A binder for this site has to cover greasy side chains while satisfying the charged and polar groups right beside them. The target is a transcription termination/antitermination NusG family protein from Blautia, possibly a single domain of it. Its site combines a helix bearing leucines and glutamates with strands and loops that offer aromatic rings and exposed backbone. Nothing here is measured by experiment: structures and binding effects alike are computational predictions.

Target sequence: MWYVMQVRTGTEENIRCQCQRLISSNVLERCFIPYYQQKKRFQGEWHIQERILFPGYVFLIAQNLECLSESLRKVIGMTRLLGTGEDIIPLSQEEVNLLLKLGKEEQLVAMSTGII

Starting nanobody: ELQLVESGGGLVQAGGSLTVSCAASGRTLAGLMAGWSRQAPGKERELVAVIFYEGHTMYADTVKGRFTISRDNAKNTLYLQMNSLKPEDTAMYYCAATAKDPGGNTYWGQGTQVTVSG

Predicted starting complex, target first:
Amino acid sequence: MWYVMQVRTGTEENIRCQCQRLISSNVLERCFIPYYQQKKRFQGEWHIQERILFPGYVFLIAQNLECLSESLRKVIGMTRLLGTGEDIIPLSQEEVNLLLKLGKEEQLVAMSTGII
Amino acid sequence: ELQLVESGGGLVQAGGSLTVSCAASGRTLAGLMAGWSRQAPGKERELVAVIFYEGHTMYADTVKGRFTISRDNAKNTLYLQMNSLKPEDTAMYYCAATAKDPGGNTYWGQGTQVTVSG
Repeated sequence: MWYVMQVRTGTEENIRCQCQRLISSNVLERCFIPYYQQKKRFQGEWHIQERILFPGYVFLIAQNLECLSESLRKVIGMTRLLGTGEDIIPLSQEEVNLLLKLGKEEQLVAMSTGII
Repeated sequence: ELQLVESGGGLVQAGGSLTVSCAASGRTLAGLMAGWSRQAPGKERELVAVIFYEGHTMYADTVKGRFTISRDNAKNTLYLQMNSLKPEDTAMYYCAATAKDPGGNTYWGQGTQVTVSG
């Protein structure tokens, strides 16, 4: 199941790193941040800059929501899984695909699959 | 079957404001994830804003703080309020929606042109 987690803007990589370090891979399958690339001309040359596509959000893949929620309590900082009221609601595959179509896979910066 | 029709595009001066609309028919937008994307000539399409089925909003970095997405379920219409417009916001703006149903499809509108001068 895919979950969207709201975090304080500017803490995305810190929160992702904490999740990877503190949460068992049996609970958290993947934790990642979508990026996009901008080409900018700087000093006469083209440079690629990478920026977070959705500031303030981290994406999580997990099978057991209850275990995930409990494990997230170890993480220092604001972490809030999206849902309705008290219910946390994962994304469908079509919702994930809509979000990723606009970011295109080649626009995602590899934070290494081992860290994500 | 969901049909989406954008409107409200036009010419606006830099620093100005504009609201574009996406009228839906055939199915309610209530309970659907929906959003706006845009494409400028010679550039790739980019996500602008998303509203989740429960009402939470999420914005691309390039528009956060300037644009507001909203949904009026009574009018079955998705809106994008654009403030502090810049020439780089010039693009064709498309709305889209998708359902959580198994085999759910992504539905796209035809787009509305927004041109920011100055």

Residues are numbered sequentially along each chain, not by an antibody scheme. The nanobody meets the target with its framework and its three variable loops, CDR1, CDR2 and CDR3. Every swap is in the binder, and each variant is built on and compared with the incumbent, the best design so far.

## Variant 1

Does asparagine in place of Tyr59, with histidine in place of Lys100 and serine in place of Gly103, weaken the interaction?

Prediction: No, it is essentially unaffected. In CDR3, Lys100 rests against target Ser92 and Gly103 grazes target Glu94, whereas neither replacement holds a steady contact. Position 59 in CDR2 only brushes the target with either side chain, and binder Lys64 loses a hydrogen bond to the backbone of target Pro55. Together these losses appear to cost little. The start remains the incumbent.

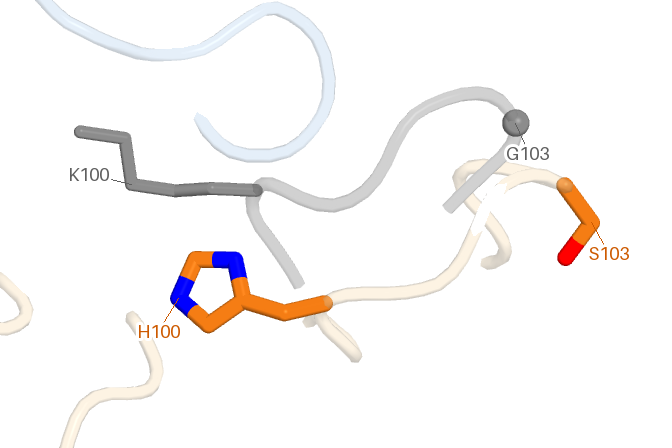
Histidine in place of Lys100 and serine in place of Gly103, with old side chains gray and new ones orange; target residues, blue in other close-ups, are too distant to appear. Throughout, dashed lines are the polar contacts of just the one model drawn; the text counts only contacts that most of the models share.

## Variant 2

Is binding preserved, improved, or reduced with arginine in place of Met58?

Prediction: Greatly reduced. Met58 in CDR2 lies against three aromatic target residues, Phe54, Tyr57 and Phe59. With arginine, no reliable binding arrangement emerges. A flexible, nonpolar side chain suits such a patch, and burying a charge there is probably too costly.

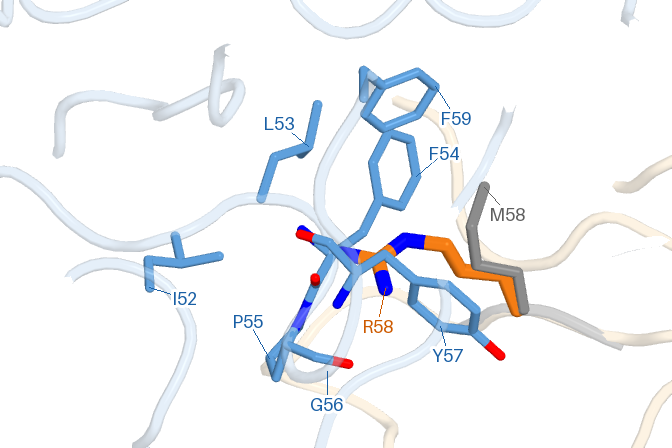
Arginine in place of Met58, overlaid on the incumbent's pose beside target Phe54, Tyr57 and Phe59.

## Variant 3

Would you expect leucine in place of Gly104 to help this binder engage the target?

Prediction: No, it should hinder engagement. Gly104 in CDR3 merely skims target Glu94, so lost contact hardly explains why the variant cannot be placed with confidence. The loop may need glycine's small size or backbone freedom.

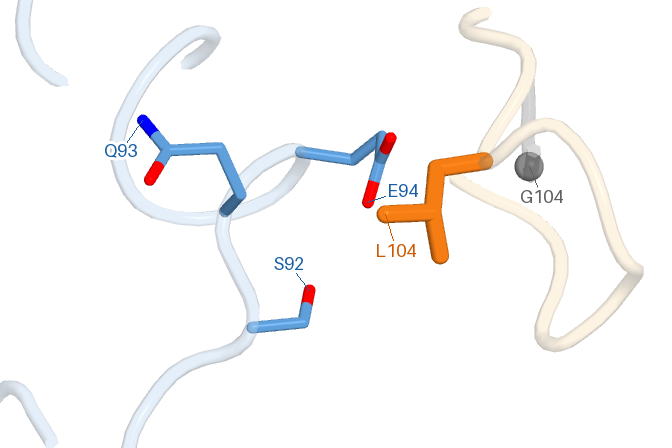
Leucine in place of Gly104, overlaid on the incumbent's pose near target Ser92, Gln93 and Glu94.

## Variant 4

Assume arginine in place of Glu54, phenylalanine in place of His56 and valine in place of Thr98. Is binding predicted to drop?

Prediction: Yes, it is predicted to drop. In the incumbent, Glu54 lies against target Gly83 and Thr84, His56 hydrogen-bonds to target Tyr57, and Thr98 touches target Glu94 and Leu98. The swaps reverse a charge, remove a hydrogen-bonding ring nitrogen and replace a hydroxyl with a methyl. The resulting pose is uncertain, and no single swap can be blamed.

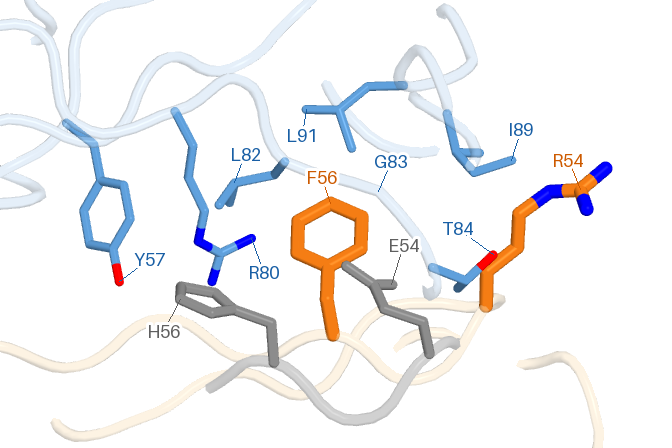
Phenylalanine in place of His56 and arginine in place of Glu54, with target Tyr57, Arg80, Leu82 and Thr84.

## Variant 5

Does threonine in place of His56 weaken the interaction?

Prediction: Yes, it weakens the interaction. His56 in CDR2 does two jobs, hydrogen-bonding to target Tyr57 and packing against both that ring and target Leu82. Threonine yields no dependable pose. Though polar, it is probably too short to do both.

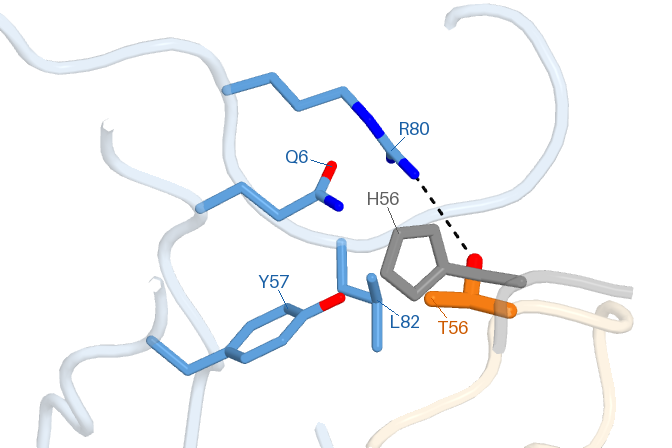
Threonine in place of His56, with target Gln6, Tyr57, Arg80 and Leu82.

## Variant 6

Is binding preserved, improved, or reduced with aspartate in place of Phe52, tyrosine in place of Thr98 and arginine in place of Gly104?

Prediction: Greatly reduced. No convincing complex emerges. Phe52 in CDR2 covers target Leu82 and Leu91, a poor setting for a small charged group, while the two bulkier CDR3 residues may crowd the helix around target Glu94. Any of the three could contribute.

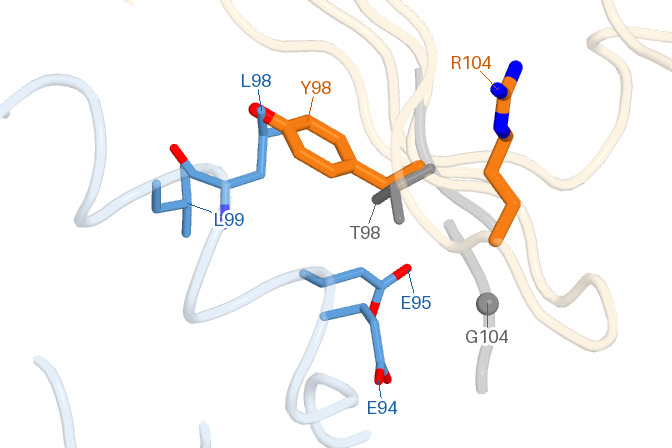
Tyrosine in place of Thr98 and arginine in place of Gly104, overlaid on the incumbent's pose beside target Glu94, Glu95, Leu98 and Leu99.

## Variant 7

Would you expect phenylalanine in place of Tyr53, isoleucine in place of Tyr59 and histidine in place of Lys100 to help engagement?

Prediction: Yes, they should help. Where lysine simply rests on target Ser92, His100 hydrogen-bonds to it through its own backbone, and also packs against and hydrogen-bonds to target Glu95. Phe53 still touches target Ile89 but gives up a hydrogen bond to that residue's backbone and contact with target Glu95. Ile59 stays peripheral.

The histidine is a plausible contributor, but it makes no steady contact in variant 1, so its surroundings seem to matter. All three swaps enter the new incumbent.

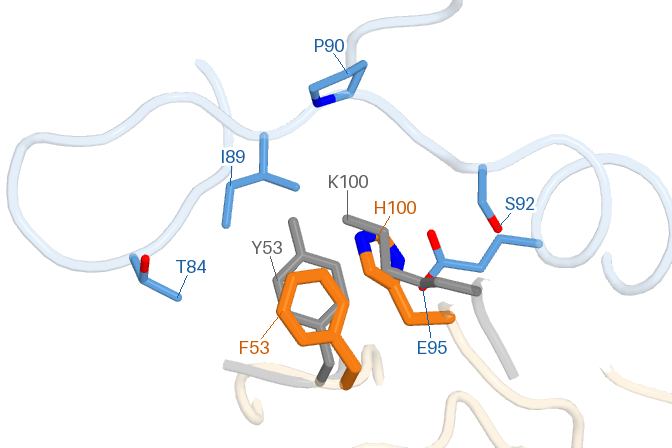
Histidine in place of Lys100 and phenylalanine in place of Tyr53, with target Ile89, Ser92 and Glu95.

## Variant 8

Assume tyrosine in place of Phe53 and valine in place of Ala96. Is binding predicted to drop?

Prediction: No, it is predicted to rise. Val96 in CDR3 packs against target Leu98, which alanine scarcely reaches, while the restored Tyr53 sits more loosely on target Ile89 than phenylalanine does. Binder Leu47 gains target Leu98 and Leu99 but leaves target Phe54, and binder Glu44 loses its salt bridge to target Lys104. Better coverage of the helix's leucines may outweigh the losses, though neither swap is tested alone. This variant becomes the incumbent.

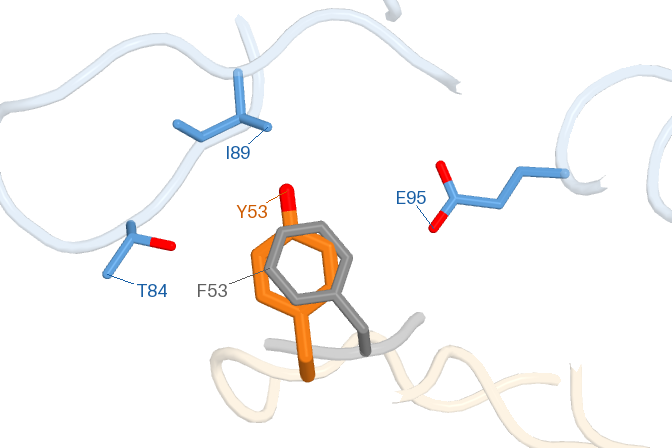
Tyrosine in place of Phe53, with target Thr84, Ile89 and Glu95.

## Variant 9

Does alanine in place of His56, with asparagine in place of Ala99, weaken the interaction?

Prediction: Yes, severely. Alanine cannot supply histidine's hydrogen bond to target Tyr57 or its ring packing. Asparagine may also disturb CDR3, where the backbone of Ala99 hydrogen-bonds to target Ser92. The variant has no trustworthy pose, and the two effects cannot be separated.

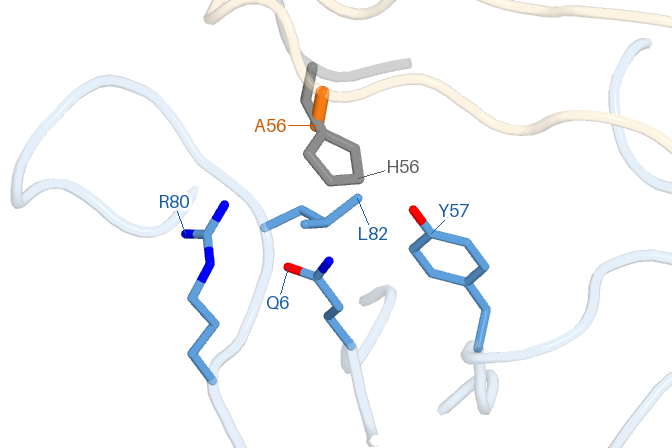
Alanine in place of His56, overlaid on the incumbent's pose near target Tyr57 and Leu82.

## Variant 10

Is binding preserved, improved, or reduced with tryptophan in place of Val50?

Prediction: Sharply reduced. Val50 in CDR2 sits against target Leu99, and with tryptophan the binder finds no clear placement. Both residues are hydrophobic, so size is the likely problem: a double ring may hold the surfaces apart.

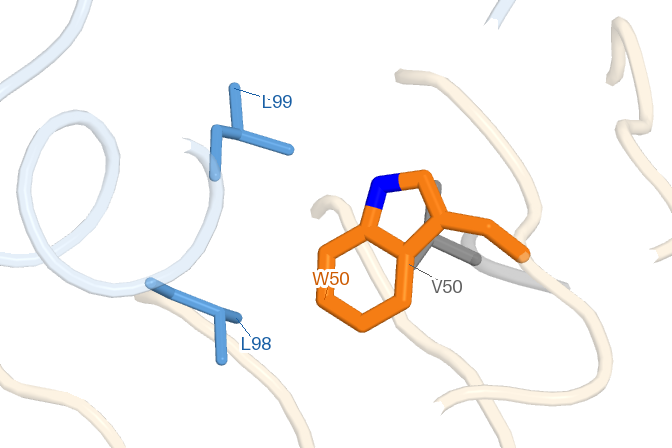
Tryptophan in place of Val50, with target Leu98 and Leu99.

## Variant 11

Would you expect phenylalanine in place of Tyr53, glutamine in place of Glu54 and threonine in place of His100 to help engagement?

Prediction: No, they should hinder it badly. The binder adopts a different pose. Phe53 moves onto target Glu94, Glu95 and Leu98, and position 54 leaves target Gly83 and Thr84. Thr100 touches target Glu94 and Leu98 but lacks histidine's hydrogen bond to target Glu95. The new contacts apparently do not compensate for the lost arrangement.

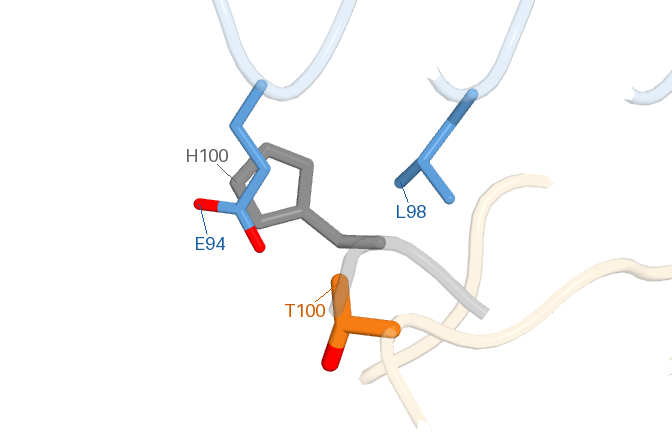
Threonine in place of His100, with the incumbent overlaid on the new pose near target Glu94 and Leu98.

## Variant 12

Assume tyrosine in place of Val96, aspartate in place of Thr98 and histidine in place of Gly104. Is binding predicted to drop?

Prediction: Yes, steeply. The pose shifts and new hydrogen bonds form: Tyr96 to target Glu95, Asp98 to the backbone of target Ser92, and His104 to the target backbone from Pro90 to Ser92. However, Asp98 sits near the like charge of target Glu95, and binder positions 47, 50 and 96 lose their packing on the target's Leu98 and Leu99 patch. Added polar contacts seem a poor trade for repulsion and lost hydrophobic cover.

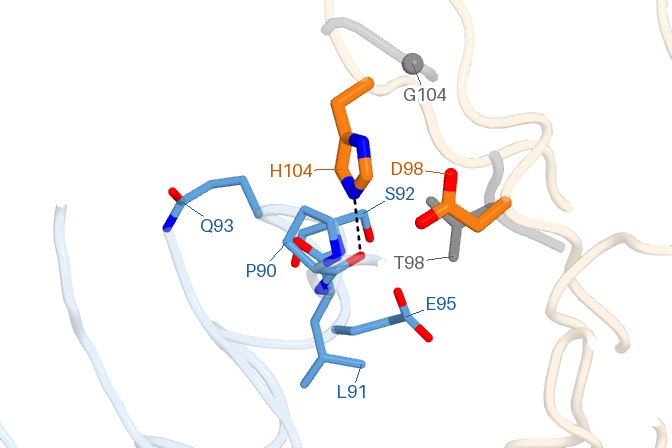
Aspartate in place of Thr98 and histidine in place of Gly104, with the incumbent overlaid on the new pose near target Pro90, Ser92 and Glu95.

## Variant 13

Does threonine in place of His100, on its own, weaken the interaction?

Prediction: Yes, greatly. His100 packs against target Ile89 and Glu95 and hydrogen-bonds to the latter. Threonine hardly reaches that glutamate, and the pose shifts. This isolated swap suggests that histidine's reach and polar ring help anchor the incumbent, and it could account for much of the loss in variant 11.

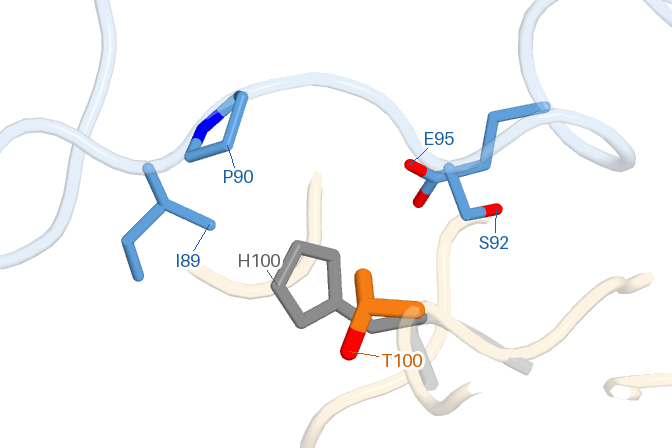
Threonine in place of His100, with target Ile89, Pro90, Ser92 and Glu95.

## Variant 14

Is binding preserved, improved, or reduced with isoleucine in place of Ala99 and valine in place of Thr106?

Prediction: Much reduced. Position 99 loses its backbone hydrogen bond to target Ser92. Val106 still touches target Glu94 but has no hydroxyl to keep threonine's hydrogen bond. Elsewhere, binder Glu54 gains a salt bridge to target Arg80, and binder Tyr53 and Thr98 gain hydrogen bonds to target Glu95. These apparently cannot make up for the disturbed CDR3 contacts.

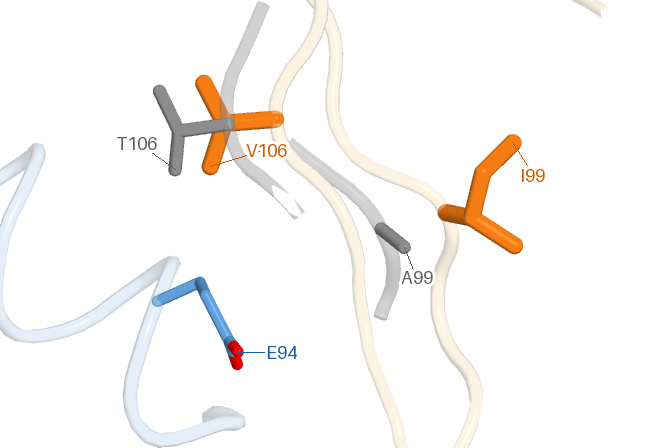
Valine in place of Thr106 and isoleucine in place of Ala99, with target Glu94.

## Variant 15

Would you expect asparagine in place of Thr98 to help engagement?

Prediction: No, it should hinder engagement. Thr98 lies against both target Glu94 and Glu95, while asparagine keeps only the latter, which binder Tyr53 now also packs against. Threonine's compact, branched shape may fit better, but this small change in contacts is only a partial explanation.

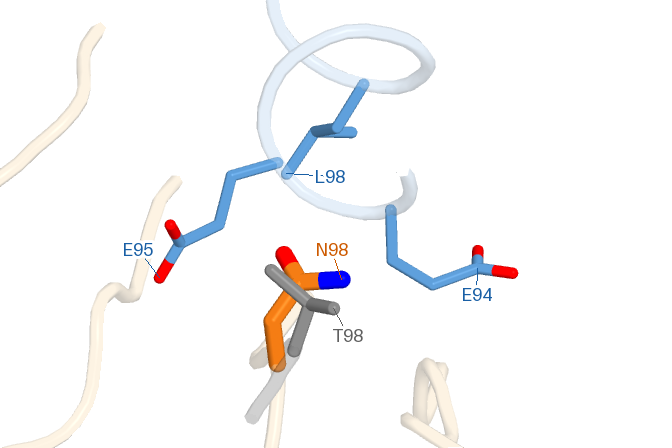
Asparagine in place of Thr98, with target Glu94, Glu95 and Leu98.

## Variant 16

Assume serine in place of Gly55. Is binding predicted to drop?

Prediction: No, it is predicted to rise. Neither residue holds a steady target contact, so the effect is presumably indirect. Nearby in CDR2, Phe52 gains packing on target Leu91, and Tyr53 on target Leu82 and Gly83. Binder Glu54, Thr98 and His100 lose their packing on target Gly83, Glu94 and Ile89, respectively. Serine may restrict the loop to a shape that presents its aromatic rings better. The swap is kept.

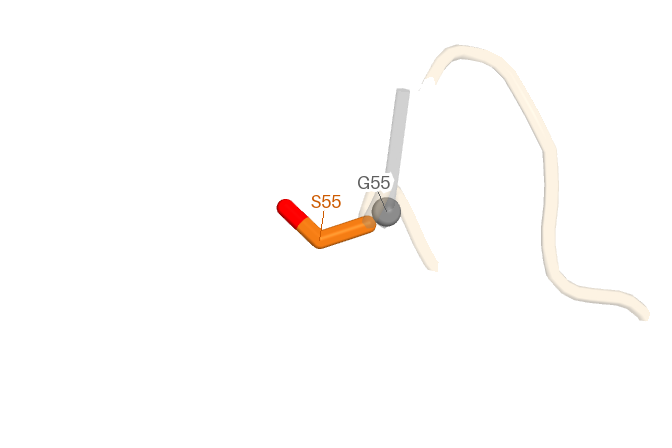
Serine in place of Gly55, with no target residue near enough to draw.

## What this target wants

Variant 16 is the best design overall, with a confidently modelled interface and far better predicted binding than the start. It differs from the start by carrying Ser55, Ile59, Val96 and His100.

Final sequence: ELQLVESGGGLVQAGGSLTVSCAASGRTLAGLMAGWSRQAPGKERELVAVIFYESHTMIADTVKGRFTISRDNAKNTLYLQMNSLKPEDTAMYYCVATAHDPGGNTYWGQGTQVTVSG

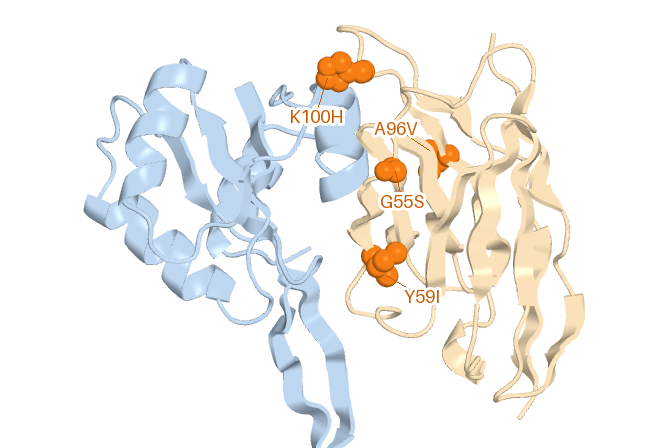
The whole final complex, with the target pale blue, the binder pale orange and side chains that differ from the start as orange spheres.

The predictions favor modestly sized hydrophobic side chains over target Leu98 and Leu99, supplied by binder Met33, Leu47, Val50 and Val96, alongside framework Trp108. At the target's Phe54 and Tyr57 patch, they favor a flexible, nonpolar methionine at binder position 58 and a histidine at 56 that both packs and hydrogen-bonds. Binder Phe52 and Tyr53 lay rings against the neighboring target loops, with serine preferred to glycine at 55.

Around target Glu94 and Glu95, the predictions favor polar residues that fit closely, especially binder His100 and Thr98. The best design also retains Ala99, Gly104 and Thr106, of which only the glycine is tested alone. Framework Asp61 bonds to target Tyr36, Arg51 and Leu53, and framework Lys64 to target Thr9, though neither position is varied.

The predictions argue against a charge like arginine's at binder position 58, bulk at 50 or 104, and shorter replacements for either histidine. With less certainty, they also disfavor an acid beside target Glu95 and hydrogen bonds gained at the expense of packing on the helix's leucines.